Designing a minibinder against a bacterial DHHA1 domain

The site on this bacterial DHHA1 domain-containing protein poses a mixed chemical problem: nonpolar side chains, which favor burial, lie beside charged and polar groups, which are costly to strip of water. A 72-residue helical minibinder has to accommodate both. All structures and binding effects described here are inferred by computation, and none has been observed experimentally.

Target sequence: MILTNLLNEDNIQPGNRFLVFALNPKQNIEVRVQWGKGKQNVVFAVGHSIVNRTCRTNVGSLMLEYGGGGHTKVGTCQIPATDWQRVQGELIDRLRQAG

Starting binder sequence: NAEMSLRRDIRDAKRWLRVFKRLRAAAIRNGKISGGRGRRFLIRLAAHAKKLVKATRRYLRDLQQELREVLA

Co-folded model of the target and the binder:
Amino acid sequence: MILTNLLNEDNIQPGNRFLVFALNPKQNIEVRVQWGKGKQNVVFAVGHSIVNRTCRTNVGSLMLEYGGGGHTKVGTCQIPATDWQRVQGELIDRLRQAG
Amino acid sequence: NAEMSLRRDIRDAKRWLRVFKRLRAAAIRNGKISGGRGRRFLIRLAAHAKKLVKATRRYLRDLQQELREVLA
Repeated sequence: MILTNLLNEDNIQPGNRFLVFALNPKQNIEVRVQWGKGKQNVVFAVGHSIVNRTCRTNVGSLMLEYGGGGHTKVGTCQIPATDWQRVQGELIDRLRQAG
Repeated sequence: NAEMSLRRDIRDAKRWLRVFKRLRAAAIRNGKISGGRGRRFLIRLAAHAKKLVKATRRYLRDLQQELREVLA
């Protein structure tokens, strides 16, 4: 699993799942963490590897539990700034257990 | 929503399929005019790019199938 926490970055370029997993072929899922507009919310973006298909998590269903959405392999949610550390910990634990 | 997420991911997958195909072609082309460790590196890069092309095609097919199921 890859955790990309960008909350301390000022100049964030768009994410690129295809390149991330091309360069890290053994990893099966990524969690990206970045500020939403005005730093009022934190956006979590979760996505399966294109190459390593061993992750069994339905990302859309997982993101729905946090008020977000997506499809089976990719999804997002927006978390209030006061809750982001708790949610990051929960997602790490969930994704580590699921493989 | 799921449809919009899938359509965006399909567009991205098609773009990166083209990128990986071009990477493979360039690696093959440059490997033919290289020798030694440079040639061996380019042969390995071409093989890696071939695997990326295959994986991206499979991923694209999976996304297109999921989109059909969402639209049904």

In the starting model, the binder's first helix lies against target Asn16, Arg17, Phe18, Gly70 and His71. Its second helix reaches several of these residues and also target Ala22, Ile50, Val51, Arg53, Thr72 and Lys73. Each round edits the current lead, initially the starting design, and is judged against it.

If Leu52Glu were made, predicted binding to the target would probably be severely compromised. Binder Leu52, on the second helix, packs against target Ala22, whereas the variant finds no reliable binding pose. A methyl group offers a carboxylate nothing in exchange for its lost water, which may explain the result.

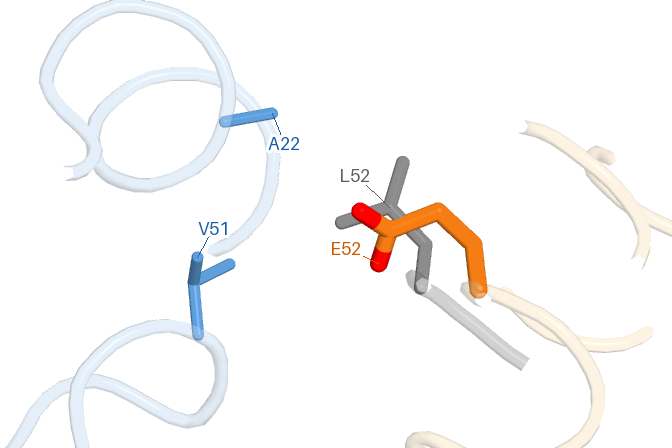
Leu52Glu near target Ala22 and Val51, with the old side chain gray, the new one orange and target residues blue. Here and below, any dashes link polar atoms that lie close in one sampled model; a bond that most other predictions lack is treated as absent in the text.

If Asp62Glu and Glu66Arg are made, modelled binding is likely to be far poorer. In the current lead, these second-helix residues form a salt bridge to target Arg53 and hydrogen bonds to target Thr72, respectively. The variant cannot be placed with confidence. Charge reversal near a basic patch is a plausible cause, but the edits are not separated.

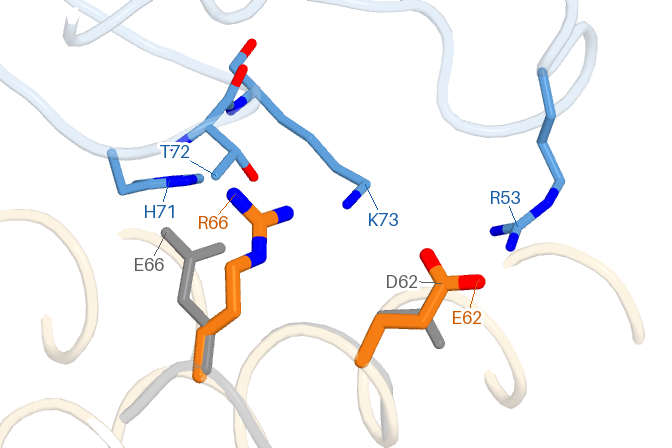
Asp62Glu and Glu66Arg laid onto the earlier pose, with target Arg53, His71, Thr72 and Lys73.

Predicted binding after Ser5Tyr and Asp9Leu: greatly reduced, tentatively. On the first helix, binder Ser5 rests against target Gly70, while Asp9 pairs with target Arg17 and hydrogen-bonds to His71. No dependable pose remains. Leucine cannot supply those polar interactions, and tyrosine may crowd the glycine.

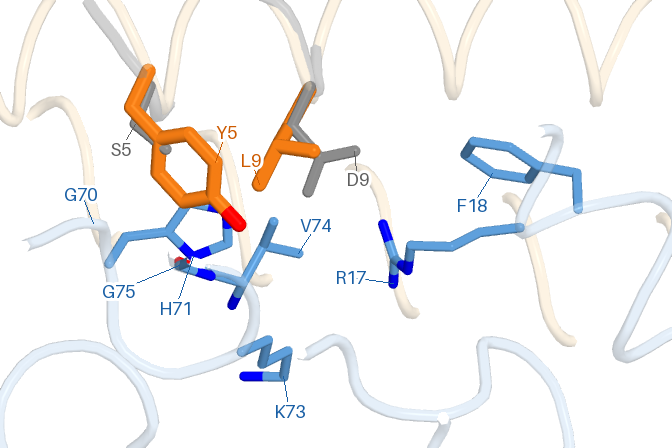
Ser5Tyr and Asp9Leu laid onto the earlier pose, near target Arg17, Gly70 and His71.

If Tyr59Glu were made, predicted binding would probably be improved. Binder Tyr59, on the second helix, hydrogen-bonds to target Arg17 and packs against Phe18, Ile50 and Lys73. Glutamate keeps the packing with Ile50 and Lys73 and forms salt bridges to Arg17, Arg53 and Lys73, so this basic cluster appears to prefer an anion to a ring. Binder Asp62 also gains a bridge to target Lys73, and binder Trp16 adds a hydrogen bond to target Asn16 and packing on Leu19. This variant becomes the current lead.

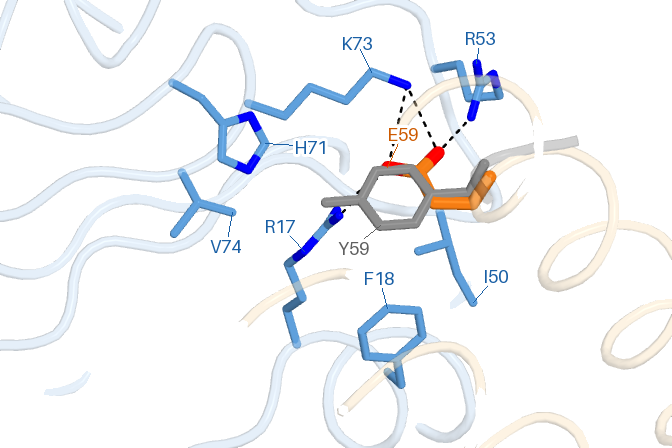
Tyr59Glu among target Arg17, Phe18, Ile50, Arg53 and Lys73.

If Arg37Lys is made, modelled binding is likely to be comparable. Neither side chain at this second-helix position holds a lasting contact with the target, and the charge is conserved. The current lead keeps Arg37.

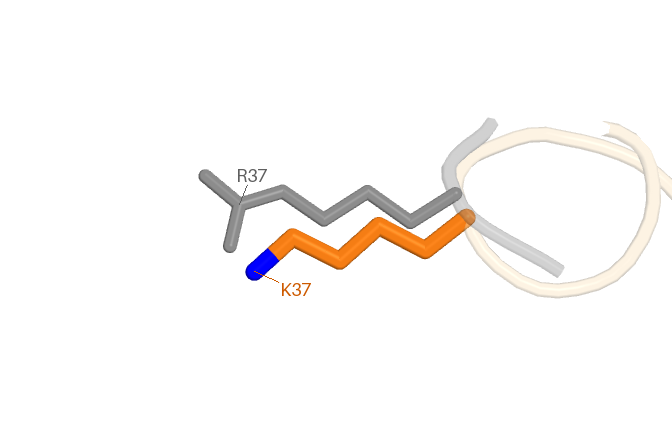
Arg37Lys, with no target residue near enough to be drawn.

Predicted binding after Trp16Tyr and Glu59Arg: sharply reduced, tentatively. The edits remove the first-helix indole that lies against target Asn16, Phe18 and Leu19, along with the carboxylate serving the basic cluster, and the pose becomes uncertain. Repulsion between the new arginine and that cluster is an obvious suspect, though the tyrosine may contribute.

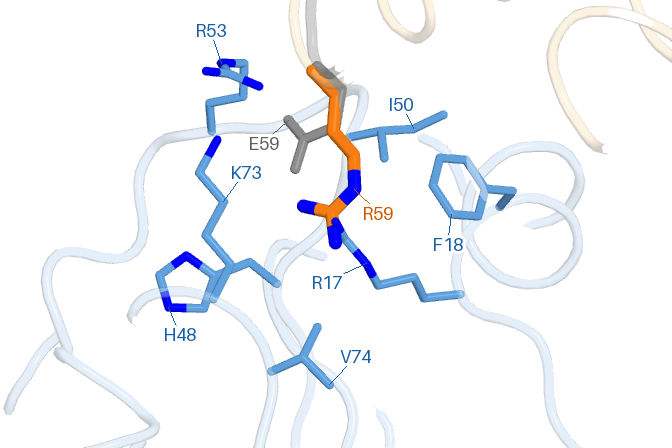
Glu59Arg laid onto the earlier pose, with target Arg17, Arg53 and Lys73.

If Leu6Phe and Ala13Tyr were made, predicted binding would probably be badly compromised. On the first helix, binder Leu6 packs against target His71 and Ala13 against target Phe18. With rings at both positions, no convincing complex emerges. Alanine allows a close approach, so crowding at position 13 is a reasonable, unconfirmed explanation.

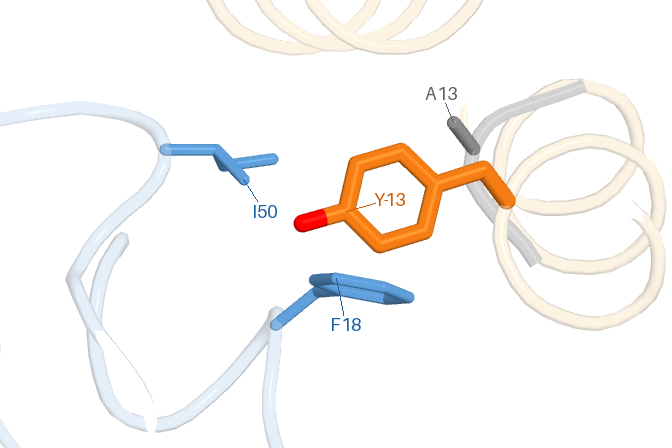
Ala13Tyr beside target Phe18 and Ile50.

If Asp62Tyr and Glu66Ser are made, modelled binding is likely to be much poorer. Binder Tyr62 merely packs on target Lys73, where aspartate bridged to Arg53 and Lys73. Binder Ser66 loses the hydrogen bonds to target Thr72, and Glu59 no longer packs on Lys73. The combined loss of charge and polar contacts probably accounts for the decline.

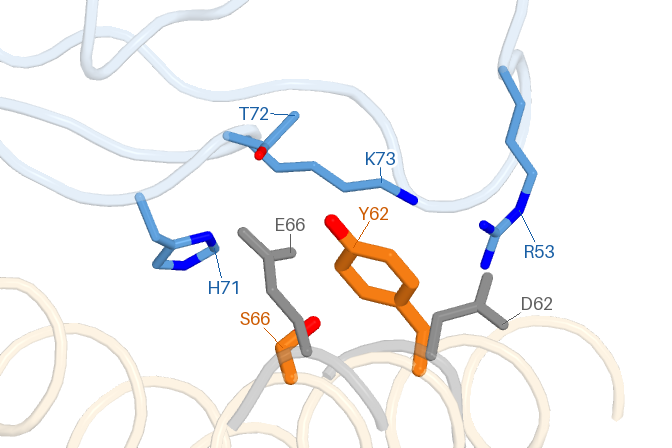
Asp62Tyr and Glu66Ser near target Arg53, Thr72 and Lys73.

Predicted binding after Asp9Phe and Glu66Lys: greatly reduced, tentatively. The binder gives up the carboxylates that engage target Arg17 and His71 on one side and Thr72 on the other, and it has no trustworthy pose. Either the bulky ring or the added positive charge could be responsible.

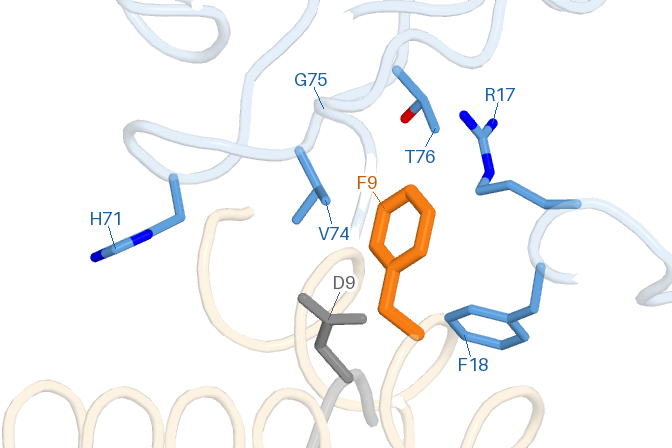
Asp9Phe near target Arg17, Phe18, His71 and Val74.

If Asp9Asn were made, predicted binding would probably be severely compromised. Asparagine has nearly the shape of aspartate but no charge. It loses the salt bridge to target Arg17 and the hydrogen bond to His71, only grazing Arg17, Phe18 and Val74. Binder Glu66 picks up a hydrogen bond to target His71, while Glu59 loses its packing on Lys73. This single edit suggests that shape alone is insufficient at position 9.

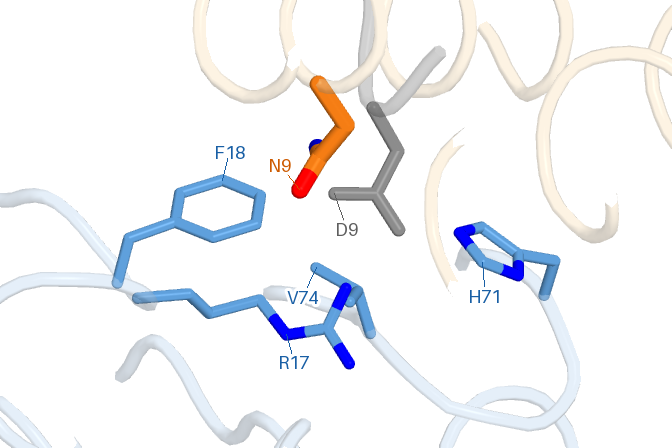
Asp9Asn with target Arg17, Phe18, His71 and Val74.

If Leu6Tyr and Asp62Gln are made, modelled binding is likely to be poorer. Binder Tyr6 keeps the packing on target His71 and adds a hydrogen bond to Thr72, and binder Ser5 and Asp9 also settle against His71. However, Gln62 offers target Arg53 and Lys73 only hydrogen bonds in place of salt bridges, and binder Glu66 loses its bond to the Thr72 backbone. The lost charge may outweigh the new contacts.

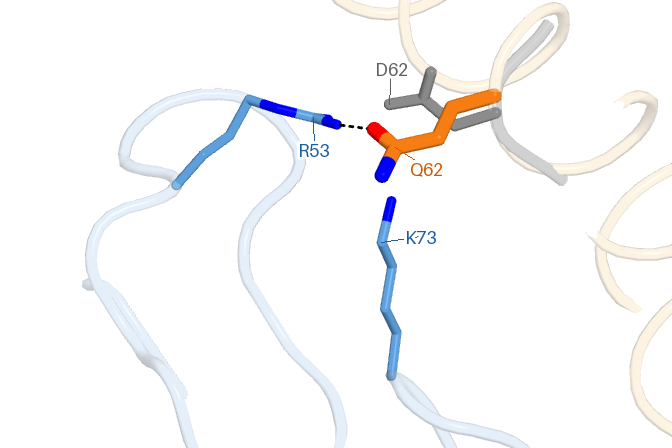
Asp62Gln with target Arg53 and Lys73.

Predicted binding after Ala2Thr and Glu59Asp: reduced, tentatively. Near the start of the first helix, where alanine scarcely reaches the target, Thr2 hydrogen-bonds to the target Gly70 backbone and packs on His71. The shorter Asp59 still bridges to target Arg17 and Lys73 but misses Arg53. Binder Ala55 gains packing on target Ile50, while Ser5 loses Gly70, Asp12 loses Phe18 and Asp9 loses its bridge to Arg17. Either edit could drive this rearrangement.

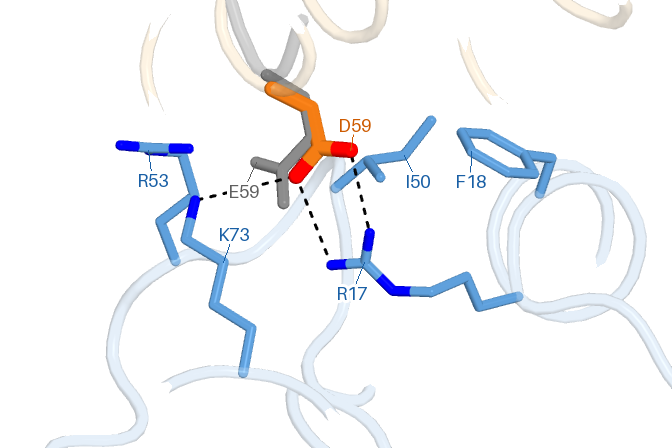
Glu59Asp among target Arg17, Ile50, Arg53 and Lys73.

If Asp9His and Glu59Asp were made, predicted binding would probably be heavily compromised. Both binder residues that bridge to target Arg17 are altered, and the model cannot settle on a pose. Because Asp59 retained a pose in the previous round, suspicion falls on the larger, non-acidic His9.

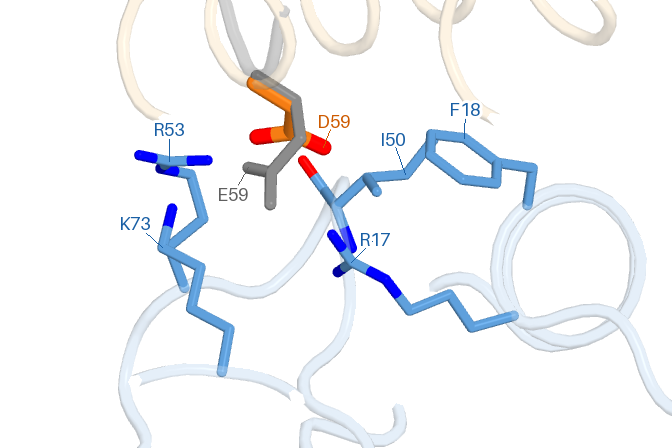
Glu59Asp laid onto the earlier pose, with target Arg17, Arg53 and Lys73.

If Trp16Phe and His48Tyr are made, modelled binding is likely to be better. Binder Phe16 gives up the hydrogen bond to target Asn16 but still packs on Asn16, Phe18 and Leu19, and binder Asp12 now hydrogen-bonds to Asn16. On the second helix, Tyr48 preserves histidine's hydrogen bond to the target Ala22 backbone and adds packing on Pro25. Both rings plausibly suit this largely nonpolar stretch, though neither can be credited alone. The pair enters the current lead.

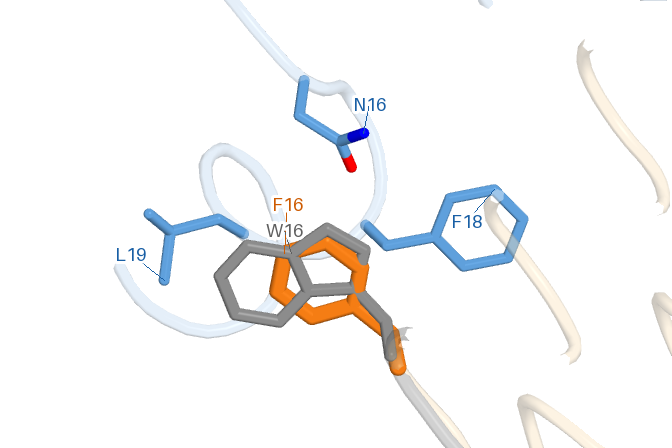
Trp16Phe against target Asn16, Phe18 and Leu19.

Predicted binding after Asp62Glu and Glu66Phe: reduced, tentatively. Binder Glu62 retains the salt bridges to target Arg53 and Lys73, whereas Phe66 exchanges the hydrogen bonds to target Thr72 for packing on Lys73. The contacts point toward position 66 as the cause, without establishing it.

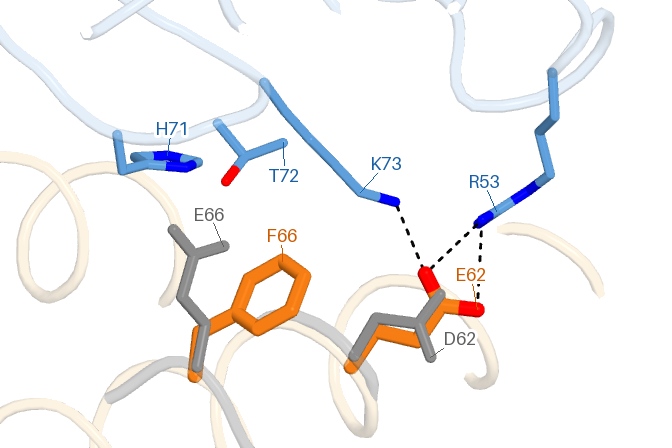
Asp62Glu and Glu66Phe near target Arg53, Thr72 and Lys73.

If Asp9Glu were made, predicted binding would probably be severely compromised. Glutamate keeps the salt bridge to target Arg17 and the hydrogen bond to His71, and adds packing on Val74. Binder Glu66 gains contact with His71 too. Yet binder Ser5 leaves target Gly70, Asp12 loses its bond to Asn16, and Glu59 loses its packing on Lys73. The extra methylene may displace the helix, implying that position 9 needs aspartate's length as well as its charge.

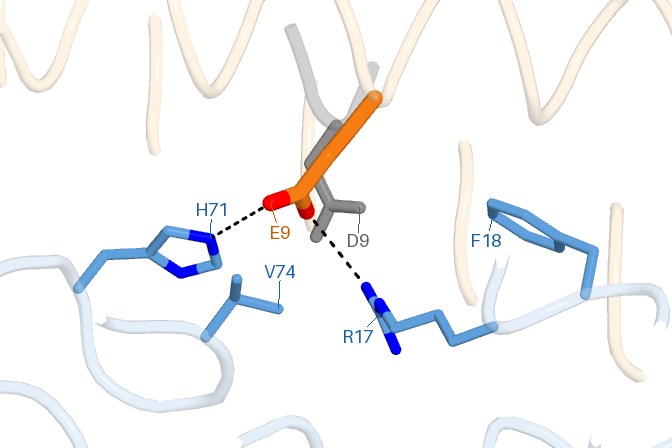
Asp9Glu with target Arg17, Phe18, His71 and Val74.

If Ala26Lys and Asn30Lys are made, modelled binding is likely to be better. Neither first-helix position touches the target consistently before or after, so the contacts do not explain the gain. An effect on the binder's own helix is conceivable. Both lysines join the current lead.

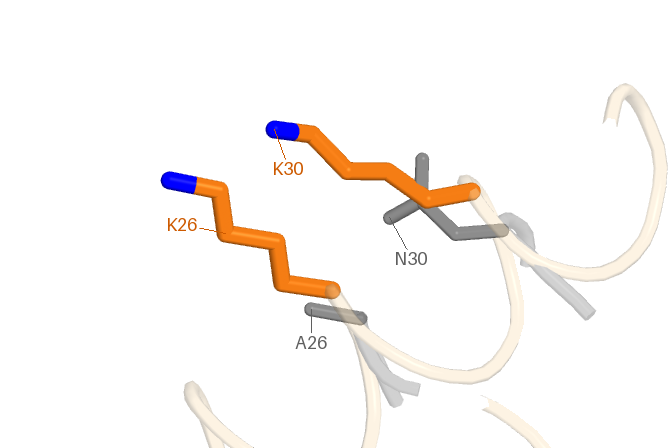
Ala26Lys and Asn30Lys, with no target residue near enough to be drawn.

Predicted binding after Asp12Asn and Lys51Phe: essentially unchanged, tentatively. Binder Asn12 still packs on target Phe18 but loses the hydrogen bond to Asn16. On the second helix, Phe51 packs against target Val51, which lysine only brushed. These changes may cancel, or both may be minor, and neither is kept.

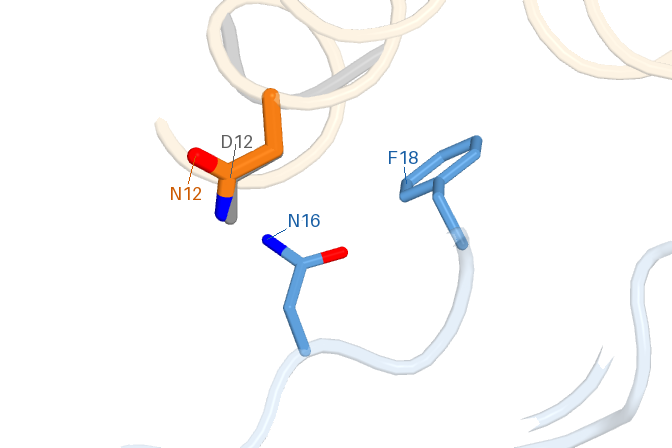
Asp12Asn beside target Asn16 and Phe18.

The best design overall carries Trp16Phe, Ala26Lys, Asn30Lys, His48Tyr and Tyr59Glu. It is predicted to bind far better than the starting design, and its interface is modelled with confidence.

Final binder sequence: NAEMSLRRDIRDAKRFLRVFKRLRAKAIRKGKISGGRGRRFLIRLAAYAKKLVKATRRELRDLQQELREVLA

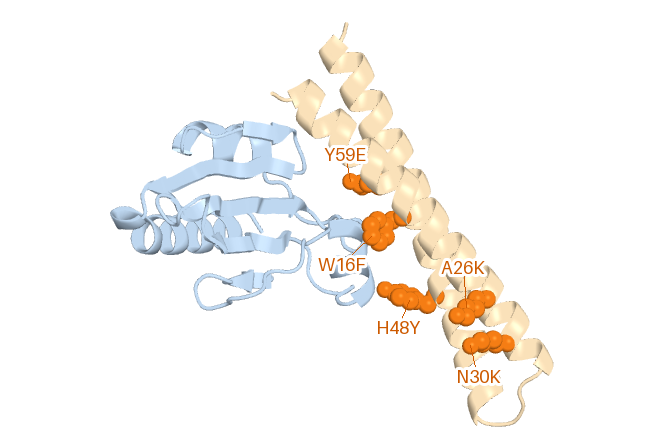
The final complex, with the target pale blue, the binder pale orange and side chains that differ from the start as orange spheres.

For this target, the predictions favor a set of well-placed carboxylates beside a compact nonpolar surface. Binder position 9 calls for aspartate, facing target Arg17 and His71, since even asparagine and glutamate fare much worse. Position 59 favors glutamate, which is long enough to reach target Arg17, Arg53 and Lys73. Binder Asp62 reinforces that network and Glu66 hydrogen-bonds to target Thr72, although these positions were only edited in combination with others.

On the nonpolar side, the predictions favor binder Ala13 and Phe16 against target Phe18, Leu52 against target Ala22, and Tyr48 bonded to the Ala22 backbone, with the aromatic pair supported only jointly. They argue against a carboxylate at position 52 and, less directly, against bulk at position 13 or neutral and positive replacements at positions 59, 62 and 66. An added contact is a poor guide by itself, because several variants that gain one lose others and are predicted to bind less well.